# Substitutions in a nanobody designed against a type-4 uracil-DNA glycosylase

The target was the type-4 uracil-DNA glycosylase of Actinomycetes.

Target sequence: MVAAPRPPRFDAMTDDAALEVARVAAAAPDWPMLAAVNRPCVACPELAATRQHVVVGDVPAGGRPRFALVGEAPGATEDDTGRPFVGRSGALLDQLLGEAGLSRAEAAVLNIVKCRPPGNRTPRTPEVARCSGWLRRQLELLDPPVVVALGLSSAKWFLGPRTVLAQVRARPHAVGGRAVWATYHPSAAIRFGPNGAPRAGLLADLRAVAGTLA

Starting nanobody, numbered sequentially along the chain: QVQLQESGGGLVQAGGSLRLSCTASGRSISDFTVGWFRQAPGKDREFVAAISRGGDYTDNAGSVKGRFTISRDNAKNTVYLQMNSLKPEDTAVYYCAALAVGLRSGLAGLLYWGQGTQVTVSS

This is the structural model for those sequences.
Amino acid sequence: MVAAPRPPRFDAMTDDAALEVARVAAAAPDWPMLAAVNRPCVACPELAATRQHVVVGDVPAGGRPRFALVGEAPGATEDDTGRPFVGRSGALLDQLLGEAGLSRAEAAVLNIVKCRPPGNRTPRTPEVARCSGWLRRQLELLDPPVVVALGLSSAKWFLGPRTVLAQVRARPHAVGGRAVWATYHPSAAIRFGPNGAPRAGLLADLRAVAGTLA
Amino acid sequence: QVQLQESGGGLVQAGGSLRLSCTASGRSISDFTVGWFRQAPGKDREFVAAISRGGDYTDNAGSVKGRFTISRDNAKNTVYLQMNSLKPEDTAVYYCAALAVGLRSGLAGLLYWGQGTQVTVSS
């Protein structure tokens, strides 16, 4: 029996938009220049046509962030305001950070994709690949010692495409000289309710991260 | 392939104003997002202001917000930094930097620096 053909794989090494983003991002000497060249990005035509803002991310005042929070993509509220994690998911994240003894004020707050996908759909593989140059440079410039990857899409960005969240959460992974923790996205914690495993797991993982920062 | 020349620096009393210019030659400044940076003696270079290639996005360092304004005039191939309410702490060598962006150019991702212009603010 002949197996069904697999869909063609996107190849970031030959994609002009991904290569241009990587080159421009790598050349930015600091966060403000990086943000200035990121904001007019049109590497993803569908996203550029439908988003209101490129949500570049938030950084703490002065100094190296104690950690970075890296989610998937902006939602509707984030797209409206240009700020990351300011909707319902962001509010729950702030609550759980506080319960873990952490604060958003200590963190860089980022996403793997800077533009809202239409209808809040999951970002497509080419969109993640094209946007990766921005996040890679952000992490180089900010140099957080700890990264918390929020949700499977973010976890795969750091840990590889075969990542299974249940297998990688609750412990740090050494990636490029940083500790990377993978955990549930706050949207899953909302969707499964206050007694659901995602909320309990997210809080437990944030507490573990806080223990390593103390 | 592109050269940047800063001008407009000099000595000024506190509370005064200067306008710095960053003029490109060899290529149109419209291909670039441009930033101003400064370096005081014994300190690291720090960001001052940036303007996107289209001019529709600008940013300023917190220490100069409300006092400095970046602008561009593509017809004159020049980016400006208007510096008002100058303080002795603004004393530094000021550099412009241009980062090439664009889908059609093999120059995307190239960063060019000017030679710098001295600004000295006396009390």

All structures and binding effects described here were inferred by computation, and none was measured.

## 1. L103N

The L103N mutant looked like a large step backward in predicted binding. In the starting design, L103 of CDR3 lay against E20 on a target helix. With the polar asparagine, the binder could not be placed reliably, leaving no new contacts to explain the loss. The starting design remained the incumbent.

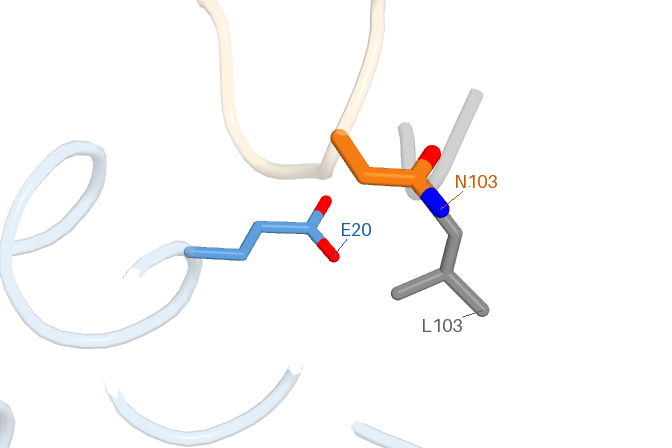
L103N overlaid on the earlier pose near target E20, with the old side chain gray, the new one orange and target residues blue. These views use one predicted model apiece and draw its polar contacts as dashes; the text counts only contacts that most of the models share.

## 2. A50V+Y57R+G102L

A50V+Y57R+G102L pushed predicted binding sharply downward and was discarded. In CDR2, Y57 had rested on target A36 and R39 while A50 grazed target M33; G102 of CDR3 had brushed target E20. No dependable complex emerged. Repulsion between the new arginine and R39 was plausible, but could not be separated from the added bulk elsewhere.

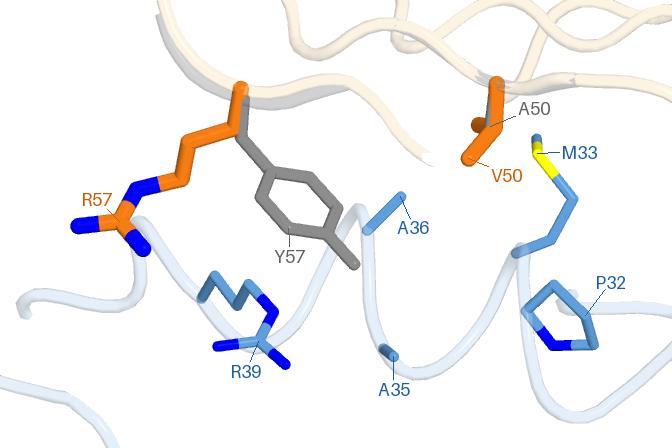
Y57R and A50V overlaid on the earlier pose, near target M33, A36 and R39.

## 3. T33I+S52D+A108S

The computed change in binding for T33I+S52D+A108S was a large decrease, so the incumbent stood. T33 of CDR1 had sat against target M33, A36 and V37, while S52 of CDR2 and A108 of CDR3 lightly touched target A36 and E20, respectively. The candidate had no well-defined pose, and no single substitution could be blamed.

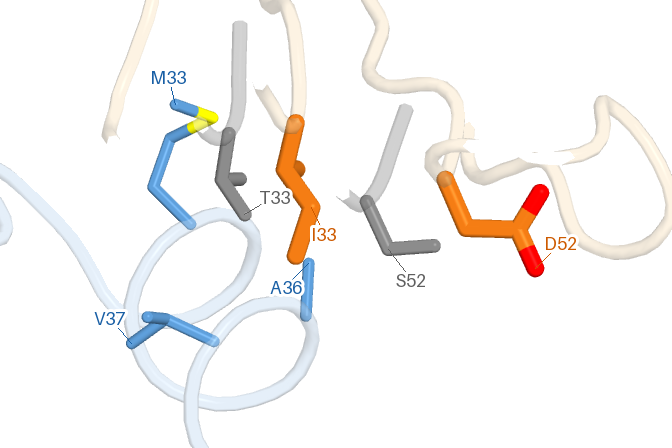
T33I and S52D with target M33, A36 and V37.

## 4. G54F

With G54F, the binder was predicted to rank alongside the incumbent, which was retained. Neither glycine nor phenylalanine at this CDR2 position engaged the target consistently, perhaps explaining why a large ring was tolerated. Elsewhere, binder T33 lost contact with target M33 at no evident net cost.

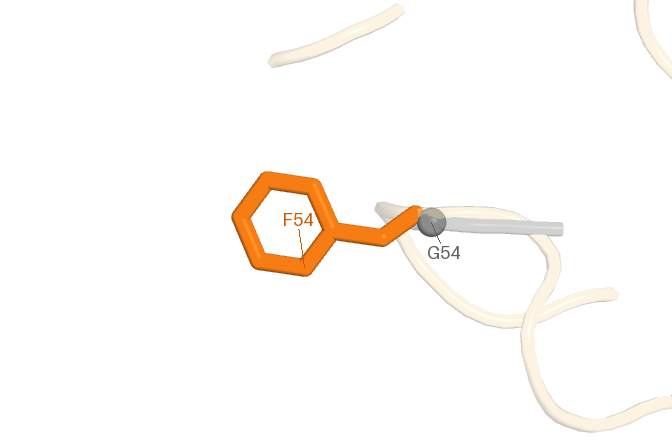
G54F, with no target residue near enough to draw.

## 5. T33L+L99M+V101H

The T33L+L99M+V101H mutant appeared to be a major setback for modelled binding and was dropped. In CDR3, L99 had contacted target A27, A28 and V37, and binder V101 and T33 also met V37. The candidate yielded no trustworthy pose, possibly because reshaping these side chains together spoiled the fit to a compact hydrophobic patch.

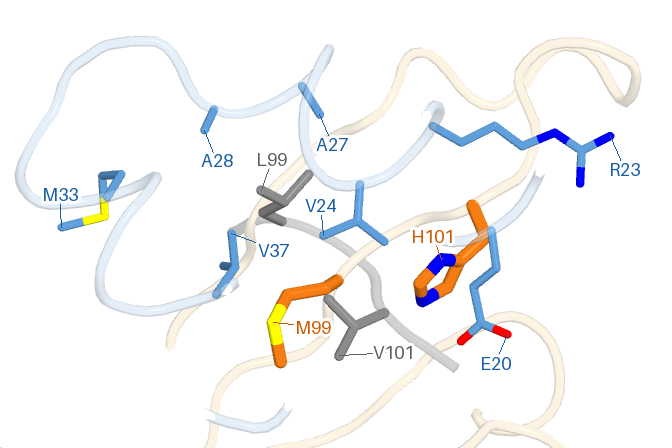
L99M and V101H with target residues including A27, A28 and V37.

## 6. R53E

R53E moved predicted binding upward and gave a new incumbent. The CDR2 arginine had made no persistent contact, and the glutamate only skimmed target P40. So slight a contact hardly explained the gain, although reversing the charge may have suited the neighbourhood of the positively charged target R39.

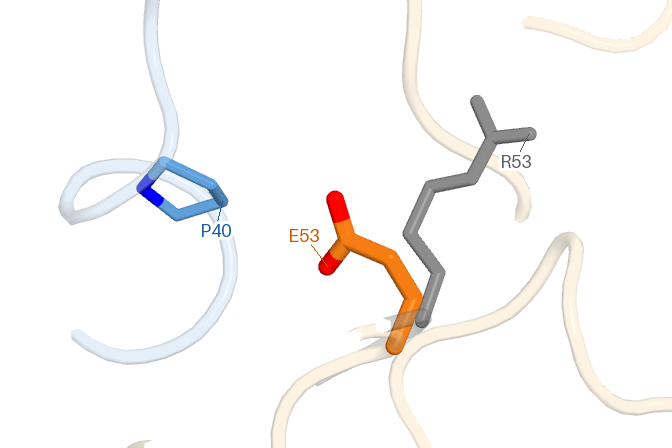
R53E beside target P40.

## 7. A100G

For A100G, the calculated change in binding was an increase, and it was carried forward with R53E. Both alanine and glycine at this CDR3 position made only glancing contact with target V24, so the contacts did not account for the improvement. Glycine may have allowed the loop a more favorable backbone conformation.

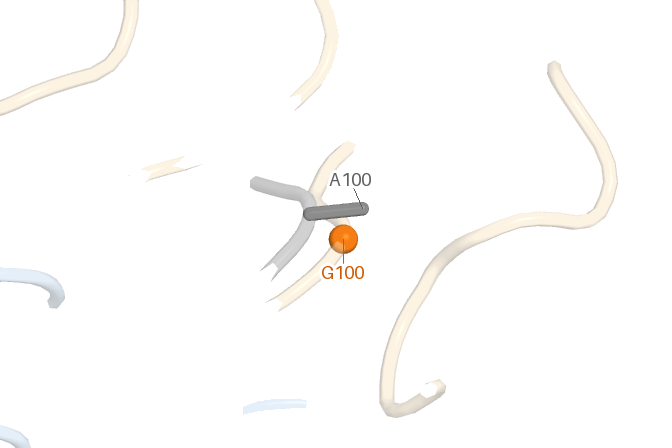
A100G, with no target residue within drawing distance.

## 8. T33V+G54F+L103N

With T33V+G54F+L103N, expected binding was about level with that of the incumbent, which stayed in place. Binder V33 kept target A36 and V37 but lost M33, while the previously unengaged position 54 reached target P7. Binder L103 had spanned target D16, E20 and R23, whereas asparagine met only E20. The even result could have concealed opposing effects.

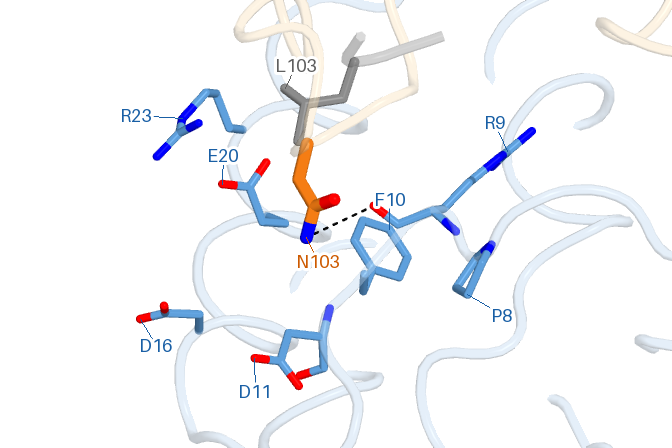
L103N with target residues including D16, E20 and R23.

## 9. T33V

The single T33V mutant looked far weaker in predicted binding and was rejected. Like threonine, valine contacted target M33, A36 and V37, so the contacts offered no explanation. The two side chains are similar in shape, suggesting a role for the hydroxyl of this CDR1 threonine. Comparison with candidate 8 implied that G54F+L103N had offset the penalty there.

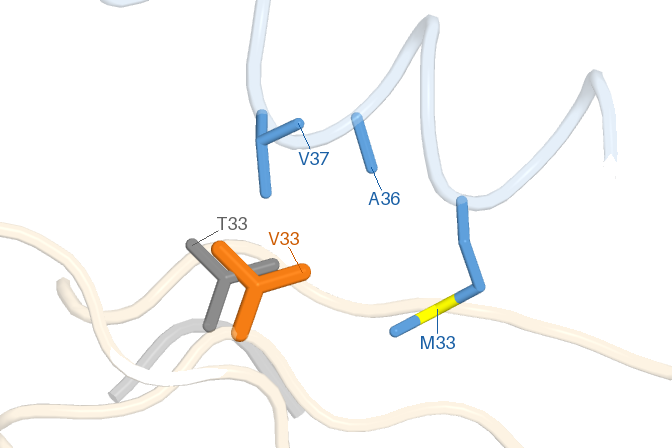
T33V against target M33, A36 and V37.

## 10. Y57I+G100F+A108L

Y57I+G100F+A108L drove computed binding steeply downward and was not kept. Binder Y57 had leaned on target R39, G100 had grazed target V24, and A108 had skirted target E20, R23 and V24. No reliable arrangement was found. Either crowding between CDR3 and the helix or removal of the tyrosine could have been responsible.

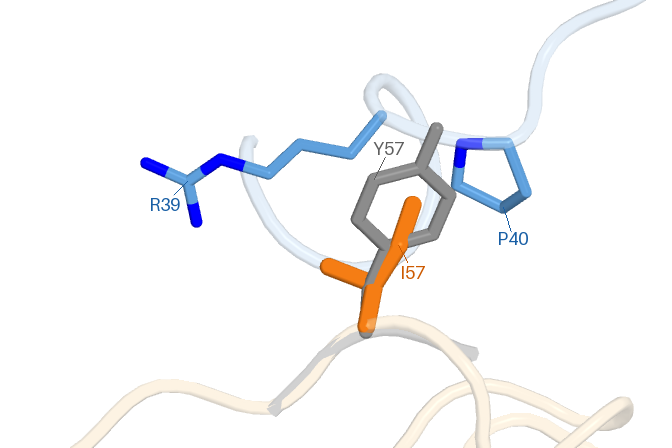
Y57I overlaid on the earlier pose, near target R39 and P40.

## 11. G35T+D59N+L103F

The predicted effect of G35T+D59N+L103F was a large decrease in binding, leaving the incumbent unchanged. G35 of CDR1 had only just reached target M33, D59 of CDR2 had no stable partner, and binder L103 had covered target D16, E20 and R23. Larger residues at binder positions 35 and 103 may have lacked room, but no credible pose was available to check this.

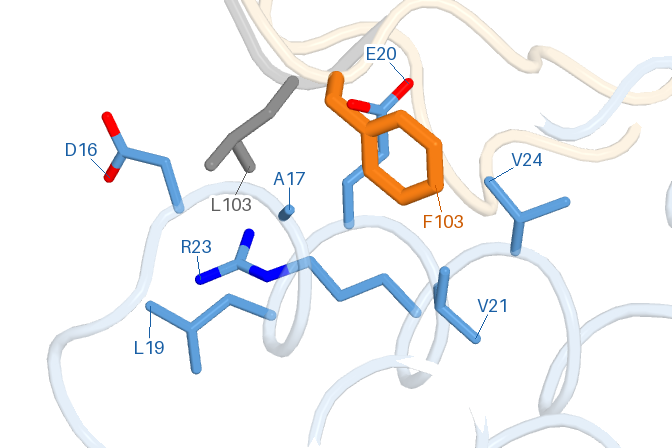
L103F overlaid on the earlier pose, among target residues including D16, E20 and R23.

## 12. G54F+G102S+L103N

With G54F+G102S+L103N, the binder was predicted to rank above the incumbent, and all three substitutions were adopted. Binder G102 had formed a backbone hydrogen bond to target E20, which serine merely brushed. Binder N103 now made such a bond and lay against E20, giving up the leucine's contacts with target D16 and R23. Binder position 54 still had no lasting contact.

A rearrangement of CDR3 around E20 may have helped, although no substitution could be credited individually. L103N had been very unfavorable in candidate 1, so its effect apparently depended on the surrounding sequence.

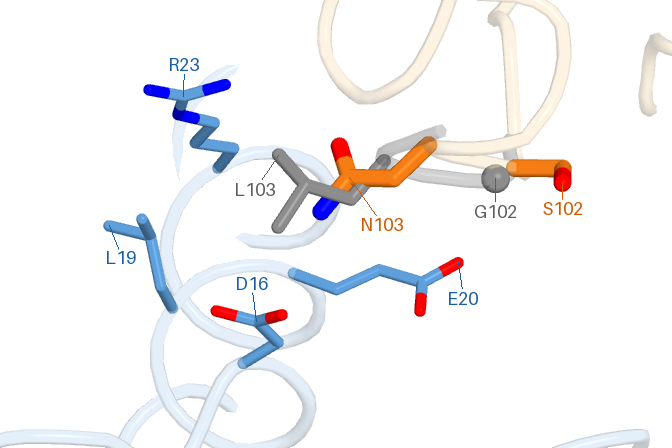
L103N and G102S with target D16, L19, E20 and R23.

## 13. Y57W

The Y57W mutant looked like a step backward in modelled binding and was set aside. Tryptophan preserved this CDR2 position's packing against target A36 and R39, but lost the tyrosine's hydrogen bond to R39. This suggested that an aromatic surface supplied only part of what tyrosine contributed.

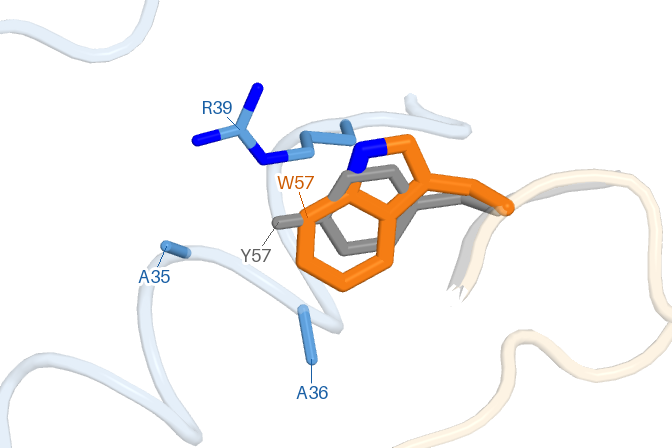
Y57W near target A35, A36 and R39, with the old binder overlaid on the new pose.

## 14. A50D+S52V+V101T

A50D+S52V+V101T sent expected binding far downward, and the incumbent was kept. Binder A50 had lightly touched target M33 and A36, S52 had grazed target A36 and P40, and V101 had rested on target V37. The candidate could not be positioned with confidence. Placing a charge and a hydroxyl against largely nonpolar surface was a possible cause.

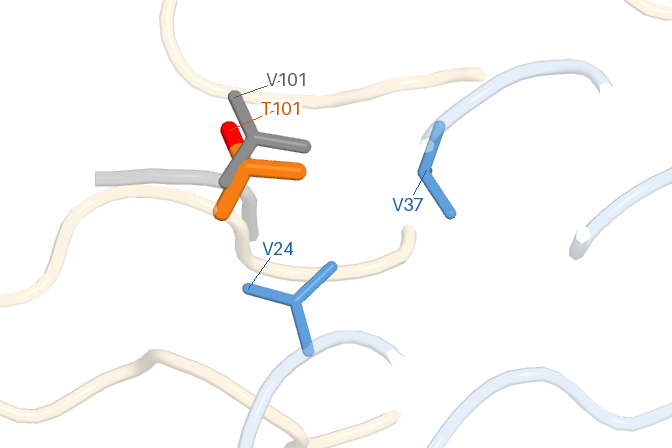
V101T overlaid on the earlier pose, near target V24 and V37.

## 15. Y57N+V101L+G109R

For Y57N+V101L+G109R, the modelled change in binding was a steep decrease, and the candidate was discarded. It replaced the tyrosine bonded to target R39, enlarged the valine on target V37, and put arginine where G109 of CDR3 had skimmed target R23, V24 and A27. With no convincing pose, lost bonding, crowding and repulsion from R23 all remained possible.

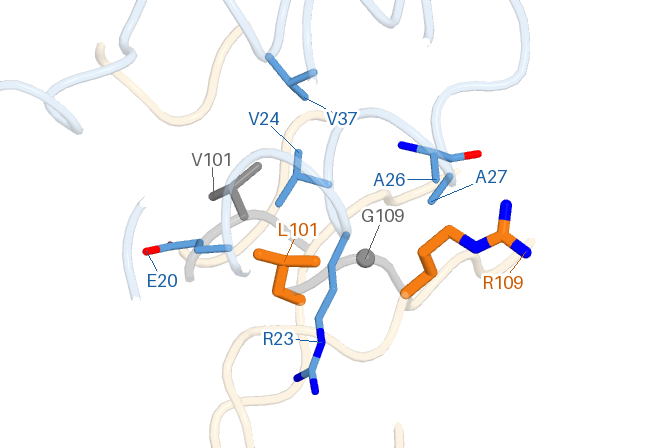
V101L and G109R overlaid on the earlier pose, near target R23, V24, A27 and V37.

## 16. L111F

With L111F, predicted binding ranked far below that of the incumbent, which was retained. L111 of CDR3 had sat on target P29, whereas phenylalanine met target A27, A28, M33 and V37 in a shifted pose. Binder F47 gained contact with target A36, and binder D59 formed a salt bridge with target R39. However, binder T33 lost target A36 and V37, and binder F37 lost target D30. The larger ring seemed to displace the nanobody at a cost the new contacts did not repay.

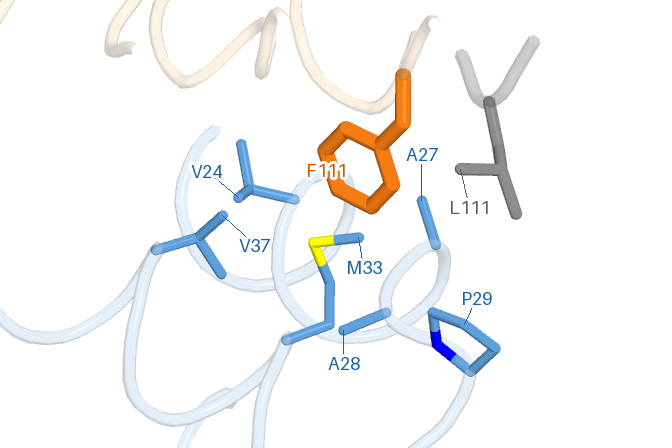
L111F with target residues including A27, A28, P29, M33 and V37.

## The final design and the target's preferences

The best design was candidate 12, carrying R53E+G54F+A100G+G102S+L103N. It had a confidently modelled interface and was predicted to bind far better than the starting nanobody.

Final sequence: QVQLQESGGGLVQAGGSLRLSCTASGRSISDFTVGWFRQAPGKDREFVAAISEFGDYTDNAGSVKGRFTISRDNAKNTVYLQMNSLKPEDTAVYYCAALGVSNRSGLAGLLYWGQGTQVTVSS

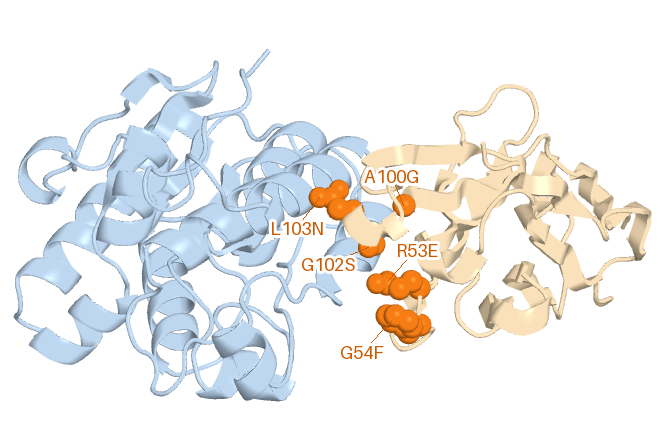
The final complex, with the target pale blue, the binder pale orange and side chains that differ from the start as orange spheres.

The predictions favored a closely fitted, largely hydrophobic centre. Binder T33, L99 and V101 converged on target V37, and binder L111 and W113 lay on target P29. Framework F37 covered target D30 and M33, and framework F47 covered target P32, although the framework was never varied. Single substitutions supported threonine over valine at binder position 33 and leucine over phenylalanine at 111.

Around this centre, the predictions favored polar features in the binder: tyrosine at 57 to hydrogen-bond with target R39, and glutamate rather than arginine at 53. In CDR3 they preferred glycine at 100 and, as a set with F54 of CDR2, S102 and N103 beside target E20. They disfavored combinations that added bulk or charge at small, lightly contacting binder positions such as 35, 50, 100, 108 and 109, though those substitutions were never tested alone.